# Editing a nanobody against a Strongyloididae SXP/RAL-2 protein

The target was the SXP/RAL-2 family protein Ani s 5-like cation-binding domain-containing protein from Strongyloididae.

Target sequence: MIREGTETLPLTADEMKILTLVRDELTNKGKTSFDDFYQMLVEKNLELANKISSAREVWNSKFDHLQTDAKAWMEEVRQAKPSNGKTLTSEEMDEVMNRIRTSFNNLSDEAKKELEENFHAVVMQMGIENQNHMNGTTEGPNEE

Starting nanobody, numbered sequentially along the chain: EVQLVESGGGLVQAGGSLRLSCVASGINFNFHDQAWYRQPPGNERDWVATIFGFLPFQADSVKGRFTVSRDNAKNTLYLQMNSLEPEDTATYYCWDDDSQIWGQGTLVTVSS

Co-folded model of the target and the binder:
Amino acid sequence: MIREGTETLPLTADEMKILTLVRDELTNKGKTSFDDFYQMLVEKNLELANKISSAREVWNSKFDHLQTDAKAWMEEVRQAKPSNGKTLTSEEMDEVMNRIRTSFNNLSDEAKKELEENFHAVVMQMGIENQNHMNGTTEGPNEE
Amino acid sequence: EVQLVESGGGLVQAGGSLRLSCVASGINFNFHDQAWYRQPPGNERDWVATIFGFLPFQADSVKGRFTVSRDNAKNTLYLQMNSLEPEDTATYYCWDDDSQIWGQGTLVTVSS
């Protein structure tokens, strides 16, 4: 339903470079808030800042309308990112990813649909969409 | 040792589809910012698509045709390319922004 407006935001190559530079500069200063990111973005390119602000408003609106268990799952995903540059071992990362996927699979069908419809990119990054597509049309007869 | 290895390139007719993969070894991709670039024959390397945080961004030239995605369980970045045109002919490169590492590239040739 809202796939066109929320799955990707088309940018120029120069616009993408600006996003990366702002992220890097703020990271070097130990600043991680969106408000700091947005404020610096306005200084560098107001038109791009307006695009990002509009996308954030759409994101927040979709998030605010999620049911409680779907919101909790999104927060679990957000909190999984290692802080302070800490590197997880392969075993630690597998455990985190398995917990996130298990939590998703335990959600109600409606929560799953809300997340798949409104936050498809996040769901795909956790490896969930591949399982849903394995039963559809296959490219070849290689199942044993 | 840290490596990014692209695969899935090849010869395809115009209007066709390909799925490129970029598999990491020696590092864990989870939560990295990562991108696809392409270099058409005789031209500079051009940005195609990026995962920035959890958000996909893409160049206007591939809007609606290409989709970048990532499977963190497989440590793999993907580029789904649909409705391919001869102008999409290029060597496609994976880039990991956090480690500042390029892959070796995979050639895509789109014939008329």

All structures and outcomes here were computed, and none rested on a measurement.

1. Phe31 to Leu edited a CDR1 residue whose ring lay against target Ala80, Lys81 and Met93. Against the starting design, which served as the reference, this edit likely lost on binding. Leu31 kept only the contact with Ala80, so the smaller side chain probably covered too little of this patch. The edit was dropped.

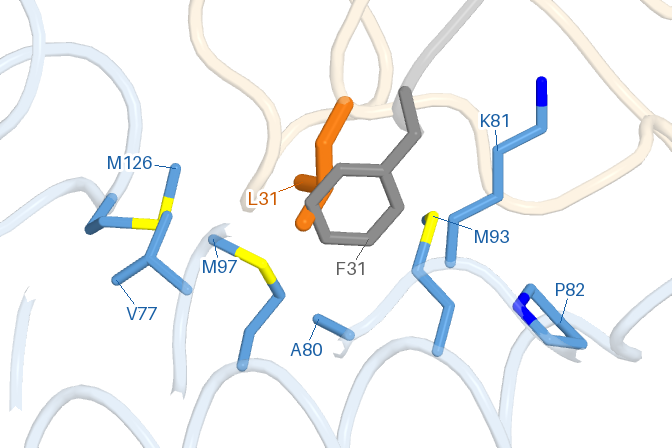
Phe31 to Leu near target Ala80, Lys81 and Met93, with the old side chain in gray, the new one in orange and target residues in blue. Throughout, dashed lines are the polar contacts of just the one model drawn; only those that persist from model to model count as bonds in the text.

2. Leu55 to Lys replaced a CDR2 side chain that rested on target Trp59. The edit left the nanobody a far weaker binder by prediction. No reliable bound arrangement emerged, so the lysine's contacts could not be read. A charged group may have been costly to bury where leucine had offered the indole ring a nonpolar partner. Leu55 stayed.

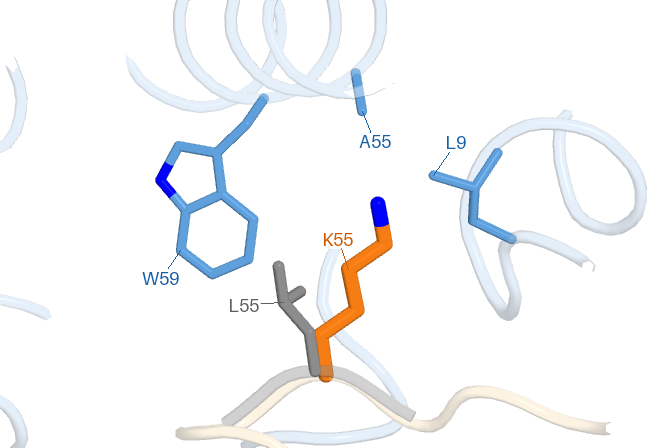
Leu55 to Lys, with the variant laid onto the earlier design's pose, beside target Leu9, Ala55 and Trp59.

3. Phe31 to Glu came together with Ala59 to Leu. Phe31 had touched target Ala80, Lys81 and Met93, while Ala59 in CDR2 only grazed target Leu11. The modelled interaction between the target and this variant suffered. Glu31 met target Thr87 in place of the ring's partners, and Leu59 reached target Thr12. Binder Gln58 and Asp60 gained backbone hydrogen bonds with target Leu9 and Leu11, respectively, while binder Asn72 lost a hydrogen bond to the backbone of target Gln125. Losing the ring's packing may have outweighed the gains, but neither edit was tested alone. Both were dropped.

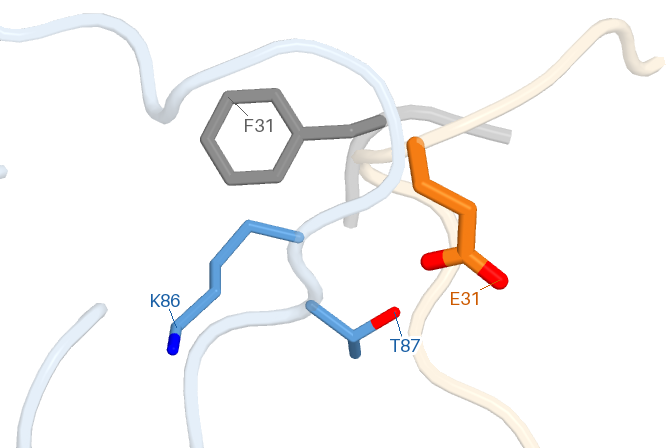
Phe31 to Glu, with the old binder laid onto the new pose, beside target Lys86 and Thr87.

4. Phe31 to Tyr was paired with Pro56 to Gly. The phenylalanine had lain against target Ala80, Lys81 and Met93, and the CDR2 proline against target Thr8. The variant was predicted to bind the target about as well as the reference. Tyr31 kept Ala80 and Lys81, traded Met93 for Pro82, and hydrogen-bonded to the backbone of target Val77. Gly56, which has the backbone NH that proline lacks, formed backbone hydrogen bonds with target Glu7 and Leu9, and binder Gln58 also paired with Leu9. Glycine's flexibility or the lost Met93 contact may have offset these bonds. The reference was unchanged.

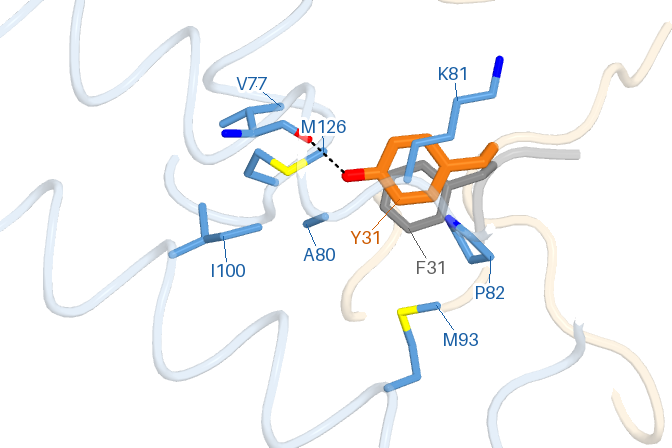
Phe31 to Tyr among target Val77, Ala80, Lys81, Pro82 and Met93.

5. Asp97 to Glu lengthened a CDR3 side chain that formed a salt bridge with target Arg23 but sat near the like charge of target Asp24. Probably, the edit left the nanobody binding the target about as tightly. Glu97 gave up the salt bridge, touched target Thr20 and remained close to Asp24. The new packing may have balanced the lost attraction while leaving the repulsion unresolved. The edit was not kept.

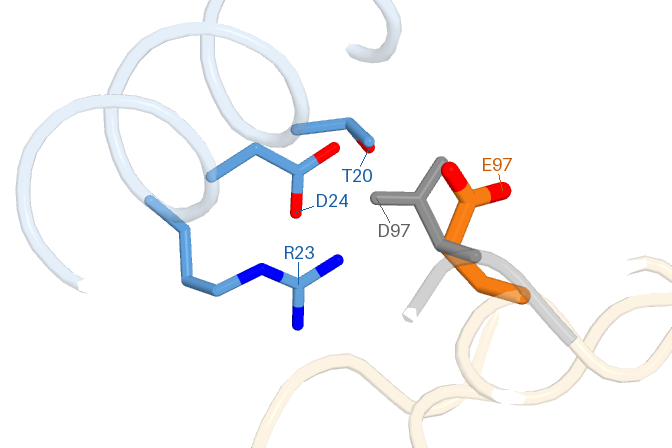
Asp97 to Glu beside target Thr20, Arg23 and Asp24.

6. Phe52 to Asp replaced a CDR2 ring nestled among target Met16, Leu19, Arg23 and Phe37. The edit was annotated as strongly affinity-reducing in the prediction. The variant could not be placed on the target with confidence. Despite the nearby arginine, a short carboxylate was presumably a poor substitute in this largely nonpolar site, leaving space unfilled and being costly to strip of water. Phe52 stayed.

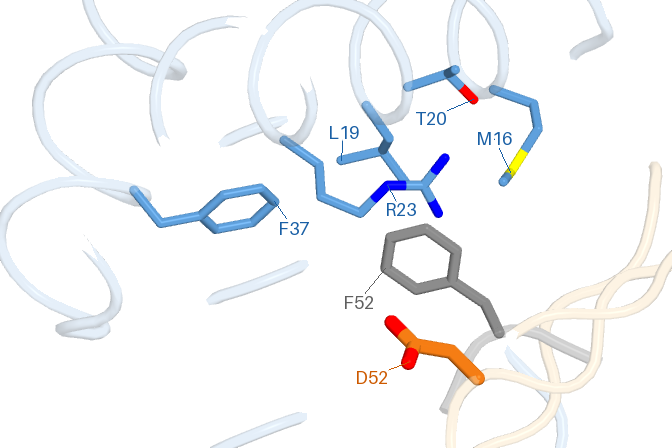
Phe52 to Asp among target Met16, Leu19, Arg23 and Phe37.

7. Phe31 to Val put a small branched side chain in place of the ring that touched target Ala80, Lys81 and Met93. Against the reference, it likely lost on binding. Val31 touched only target Pro82. Like leucine and glutamate, it had let go of both Lys81 and Met93, which suggested that it covered too little of this surface. The starting design remained the reference.

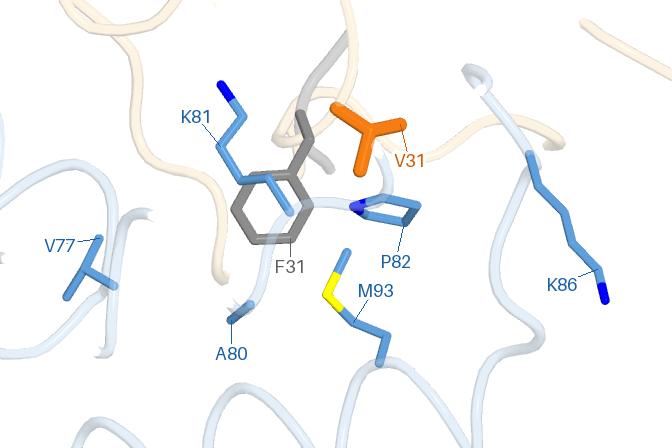
Phe31 to Val near target Ala80, Lys81, Pro82 and Met93.

8. Pro56 to Ala and Gln58 to Val were made together in CDR2. Both old residues had touched target Thr8, and Gln58 had shared a backbone hydrogen bond with target Leu11. The edits left the nanobody a stronger binder in the model. Those contacts persisted, Ala56 and Val58 each gained backbone pairing with target Leu9, and Val58 also lay against target Pro10. Nearby, binder Phe54 reached target Trp59, and binder Gly53 took over its backbone hydrogen bond to target Gln125. A freed backbone NH and a strand-favoring valine plausibly improved pairing with the target's strand, without the flexibility of glycine in design 4. Neither edit could be credited alone, and both entered the new reference.

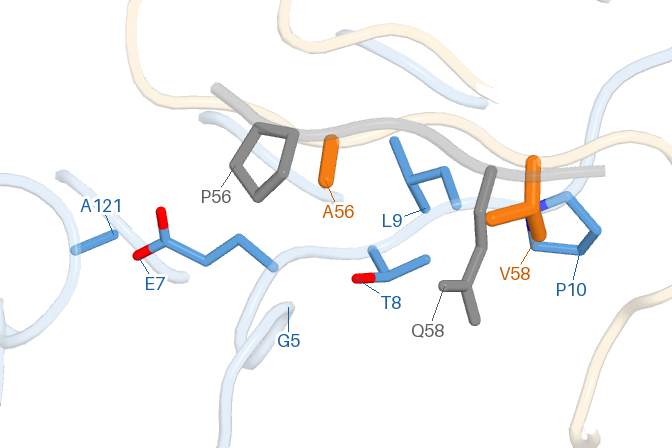
Pro56 to Ala and Gln58 to Val alongside target Glu7, Thr8, Leu9 and Pro10.

9. Ala56 to Ser added a hydroxyl to a residue that touched target Thr8 and paired with the backbone of target Leu9. The computed interaction with the target was essentially unaffected. Ser56 kept the pairing and hydrogen-bonded to target Thr8 and the backbone of target Glu7. These bonds may merely have replaced bonds to water. Ala56 stayed.

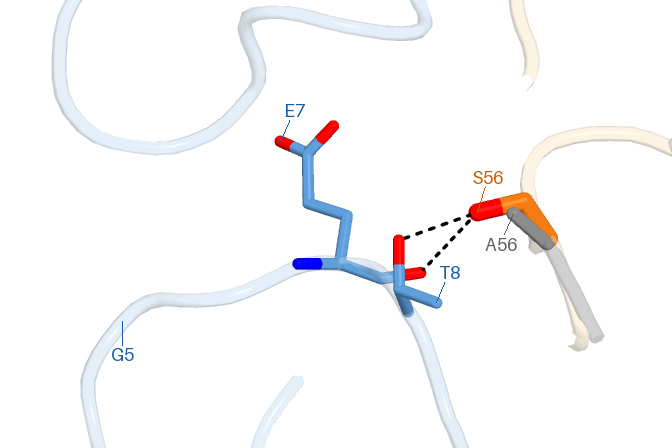
Ala56 to Ser beside target Gly5, Glu7 and Thr8.

10. Asn30 to Gln came with Gly53 to Thr. Asn30 in CDR1 had touched target Met93, and the backbone of Gly53 in CDR2 had hydrogen-bonded to target Gln125. The variant was predicted to bind the target worse. Gln30 exchanged Met93 for target Met97, while Thr53 lost the hydrogen bond and only brushed Gln125. A branched residue may have disturbed a backbone shape that glycine allowed, although the edits' effects could not be separated. Both were dropped.

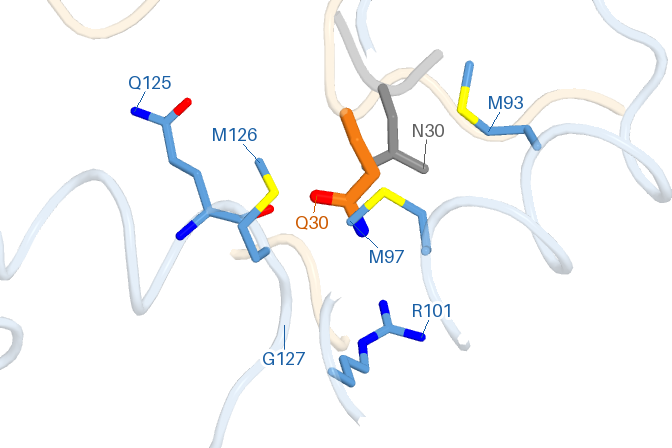
Asn30 to Gln near target Met93, Met97 and Gln125.

11. Asp97 to Tyr removed the carboxylate that paired with target Arg23 and lay close to target Asp24. Probably, the edit left the nanobody binding the target more tightly. Tyr97 rested on target Thr20, and binder Asp98 took up the salt bridge with Arg23. Binder Trp47 and Phe52 lost touch with target Ala13 and Phe37, respectively. Glutamate had also reached Thr20 without a gain, so the benefit likely came from relieving the repulsion while a neighbor preserved the ion pair, perhaps helped by the broader ring. This design became the reference.

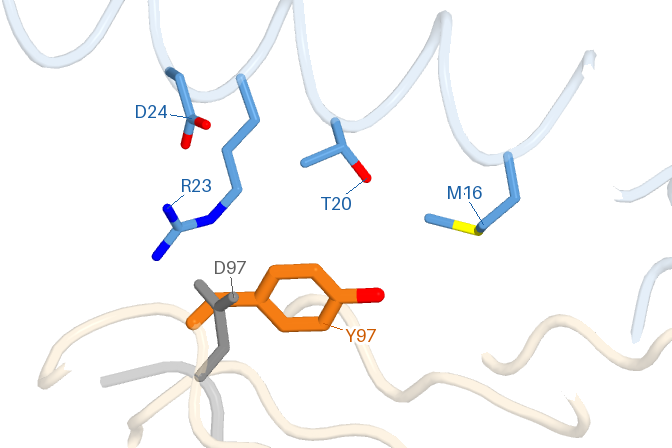
Asp97 to Tyr beside target Met16, Thr20, Arg23 and Asp24.

12. Asn30 to Trp enlarged a CDR1 residue that had touched only target Met93. The edit was annotated as affinity-enhancing by prediction. Trp30 lay among target Ala80, Met93, Val96, Met97, Ile100 and Met126, and the nanobody shifted on the target. Binder Asn28 and Phe31 reached target Leu88, with Asn28 hydrogen-bonding to its backbone, while binder Phe31 and Phe54 left target Ala80 and Val77, respectively. Burying a large indole among these nonpolar helical residues was the likely source of the gain. Trp30 was carried into the reference.

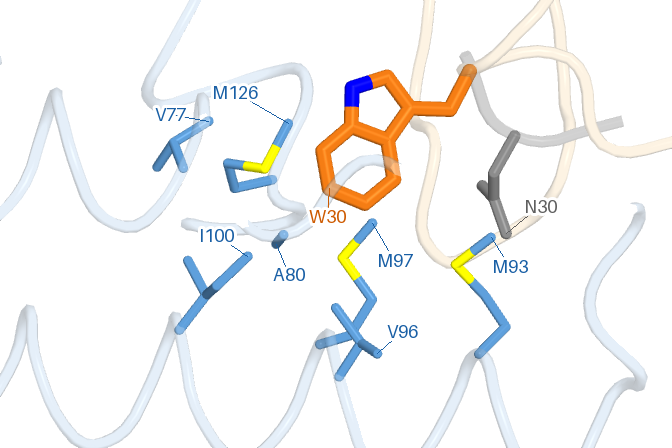
Asn30 to Trp among target Ala80, Met93, Val96, Met97, Ile100 and Met126.

13. Ala59 to Val added bulk to a residue that had only glancing contact with target Leu11. Against the reference, the edit likely tied on binding. Val59 merely skimmed target Leu11 and Ala13, and binder Phe52 lost contact with target Leu19. The side chain seemed too peripheral to bury much additional surface. Ala59 stayed.

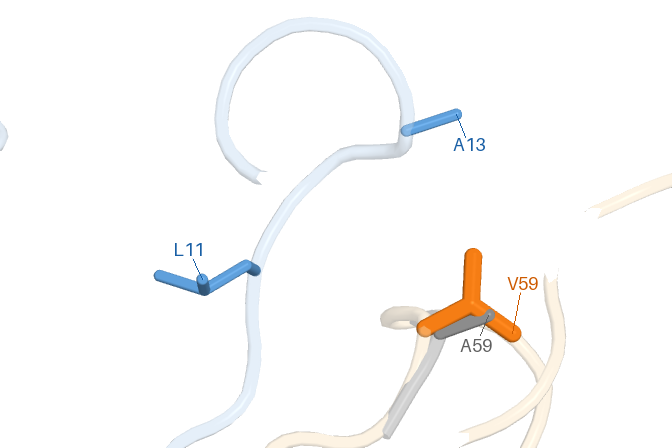
Ala59 to Val beside target Leu11 and Ala13.

14. Phe57 to Tyr was combined with Tyr97 to Asn. Phe57 in CDR2 had been surrounded by target Leu9, Leu11, Met16, Leu19 and Ile52, and Tyr97 had rested on target Thr20. The edits left the nanobody a far weaker binder in the model. Tyr57 lost Leu19 but kept the other neighbors, and Asn97 exchanged the Thr20 contact for a hydrogen bond to target Asp24. A hydroxyl in an oily pocket may have been costly, as may the loss of the ring at binder position 97, but their shares could not be told apart. Neither edit was kept.

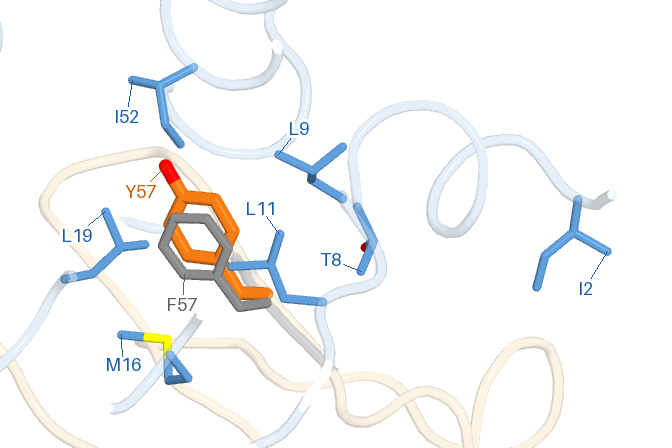
Phe57 to Tyr among target Leu9, Leu11, Met16, Leu19 and Ile52.

15. Phe31 to Ile replaced a ring that, in the shifted pose, touched target Lys81, Pro82, Leu88 and Met93. The predicted interaction between the target and this variant was largely unaffected. Ile31 kept Lys81 and Pro82 and exchanged the others for target Gly85 and Lys86, while binder Trp30 also reached Pro82. Leucine and valine had been tried before Trp30 was present, so the tryptophan may have made a ring at binder position 31 less important. The reference was unchanged.

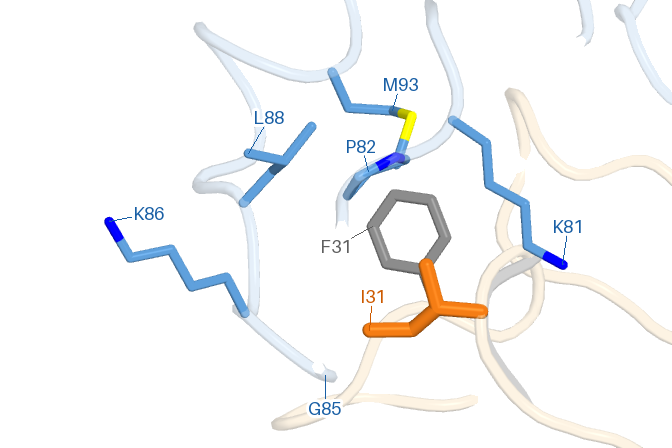
Phe31 to Ile near target Lys81, Pro82, Gly85, Lys86, Leu88 and Met93.

The best design overall was design 12, which carried Asn30 to Trp, Pro56 to Ala, Gln58 to Val and Asp97 to Tyr. It was predicted to bind far better than the starting nanobody, and its interface was modelled with confidence.

Final sequence: EVQLVESGGGLVQAGGSLRLSCVASGINFWFHDQAWYRQPPGNERDWVATIFGFLAFVADSVKGRFTVSRDNAKNTLYLQMNSLEPEDTATYYCWDYDSQIWGQGTLVTVSS

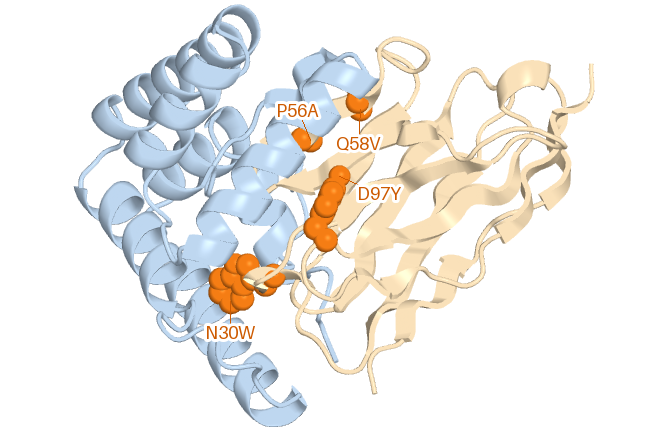
The whole final complex, with the target in pale blue, the binder in pale orange and the side chains that differ from the start as orange spheres.

The predictions favored a binder that met the target's nonpolar patches with large hydrophobic side chains. Binder Trp30 sat among target Met93, Met97 and Ile100, binder Phe52 and Phe57 around target Met16 and Leu19, and binder Leu55 was best left as the leucine first seen against target Trp59. At binder position 31, the designs that held their ground all kept contact with target Lys81, and isoleucine served about as well as phenylalanine once Trp30 was present.

The models also favored backbone pairing along the target strand from Glu7 to Leu11, with alanine or serine at binder position 56 together with valine at 58. Near target Arg23 and Asp24, they preferred an uncharged ring at binder position 97, leaving the salt bridges to binder Asp33 and Asp98.

The clearest things to avoid, by prediction, were the charged replacements at binder positions 52 and 55. Paired edits also cast doubt on binder Glu31, Thr53, Tyr57 and Asn97. Extra bulk at binder position 59 and extra side-chain hydrogen bonds at 56 brought no predicted gain.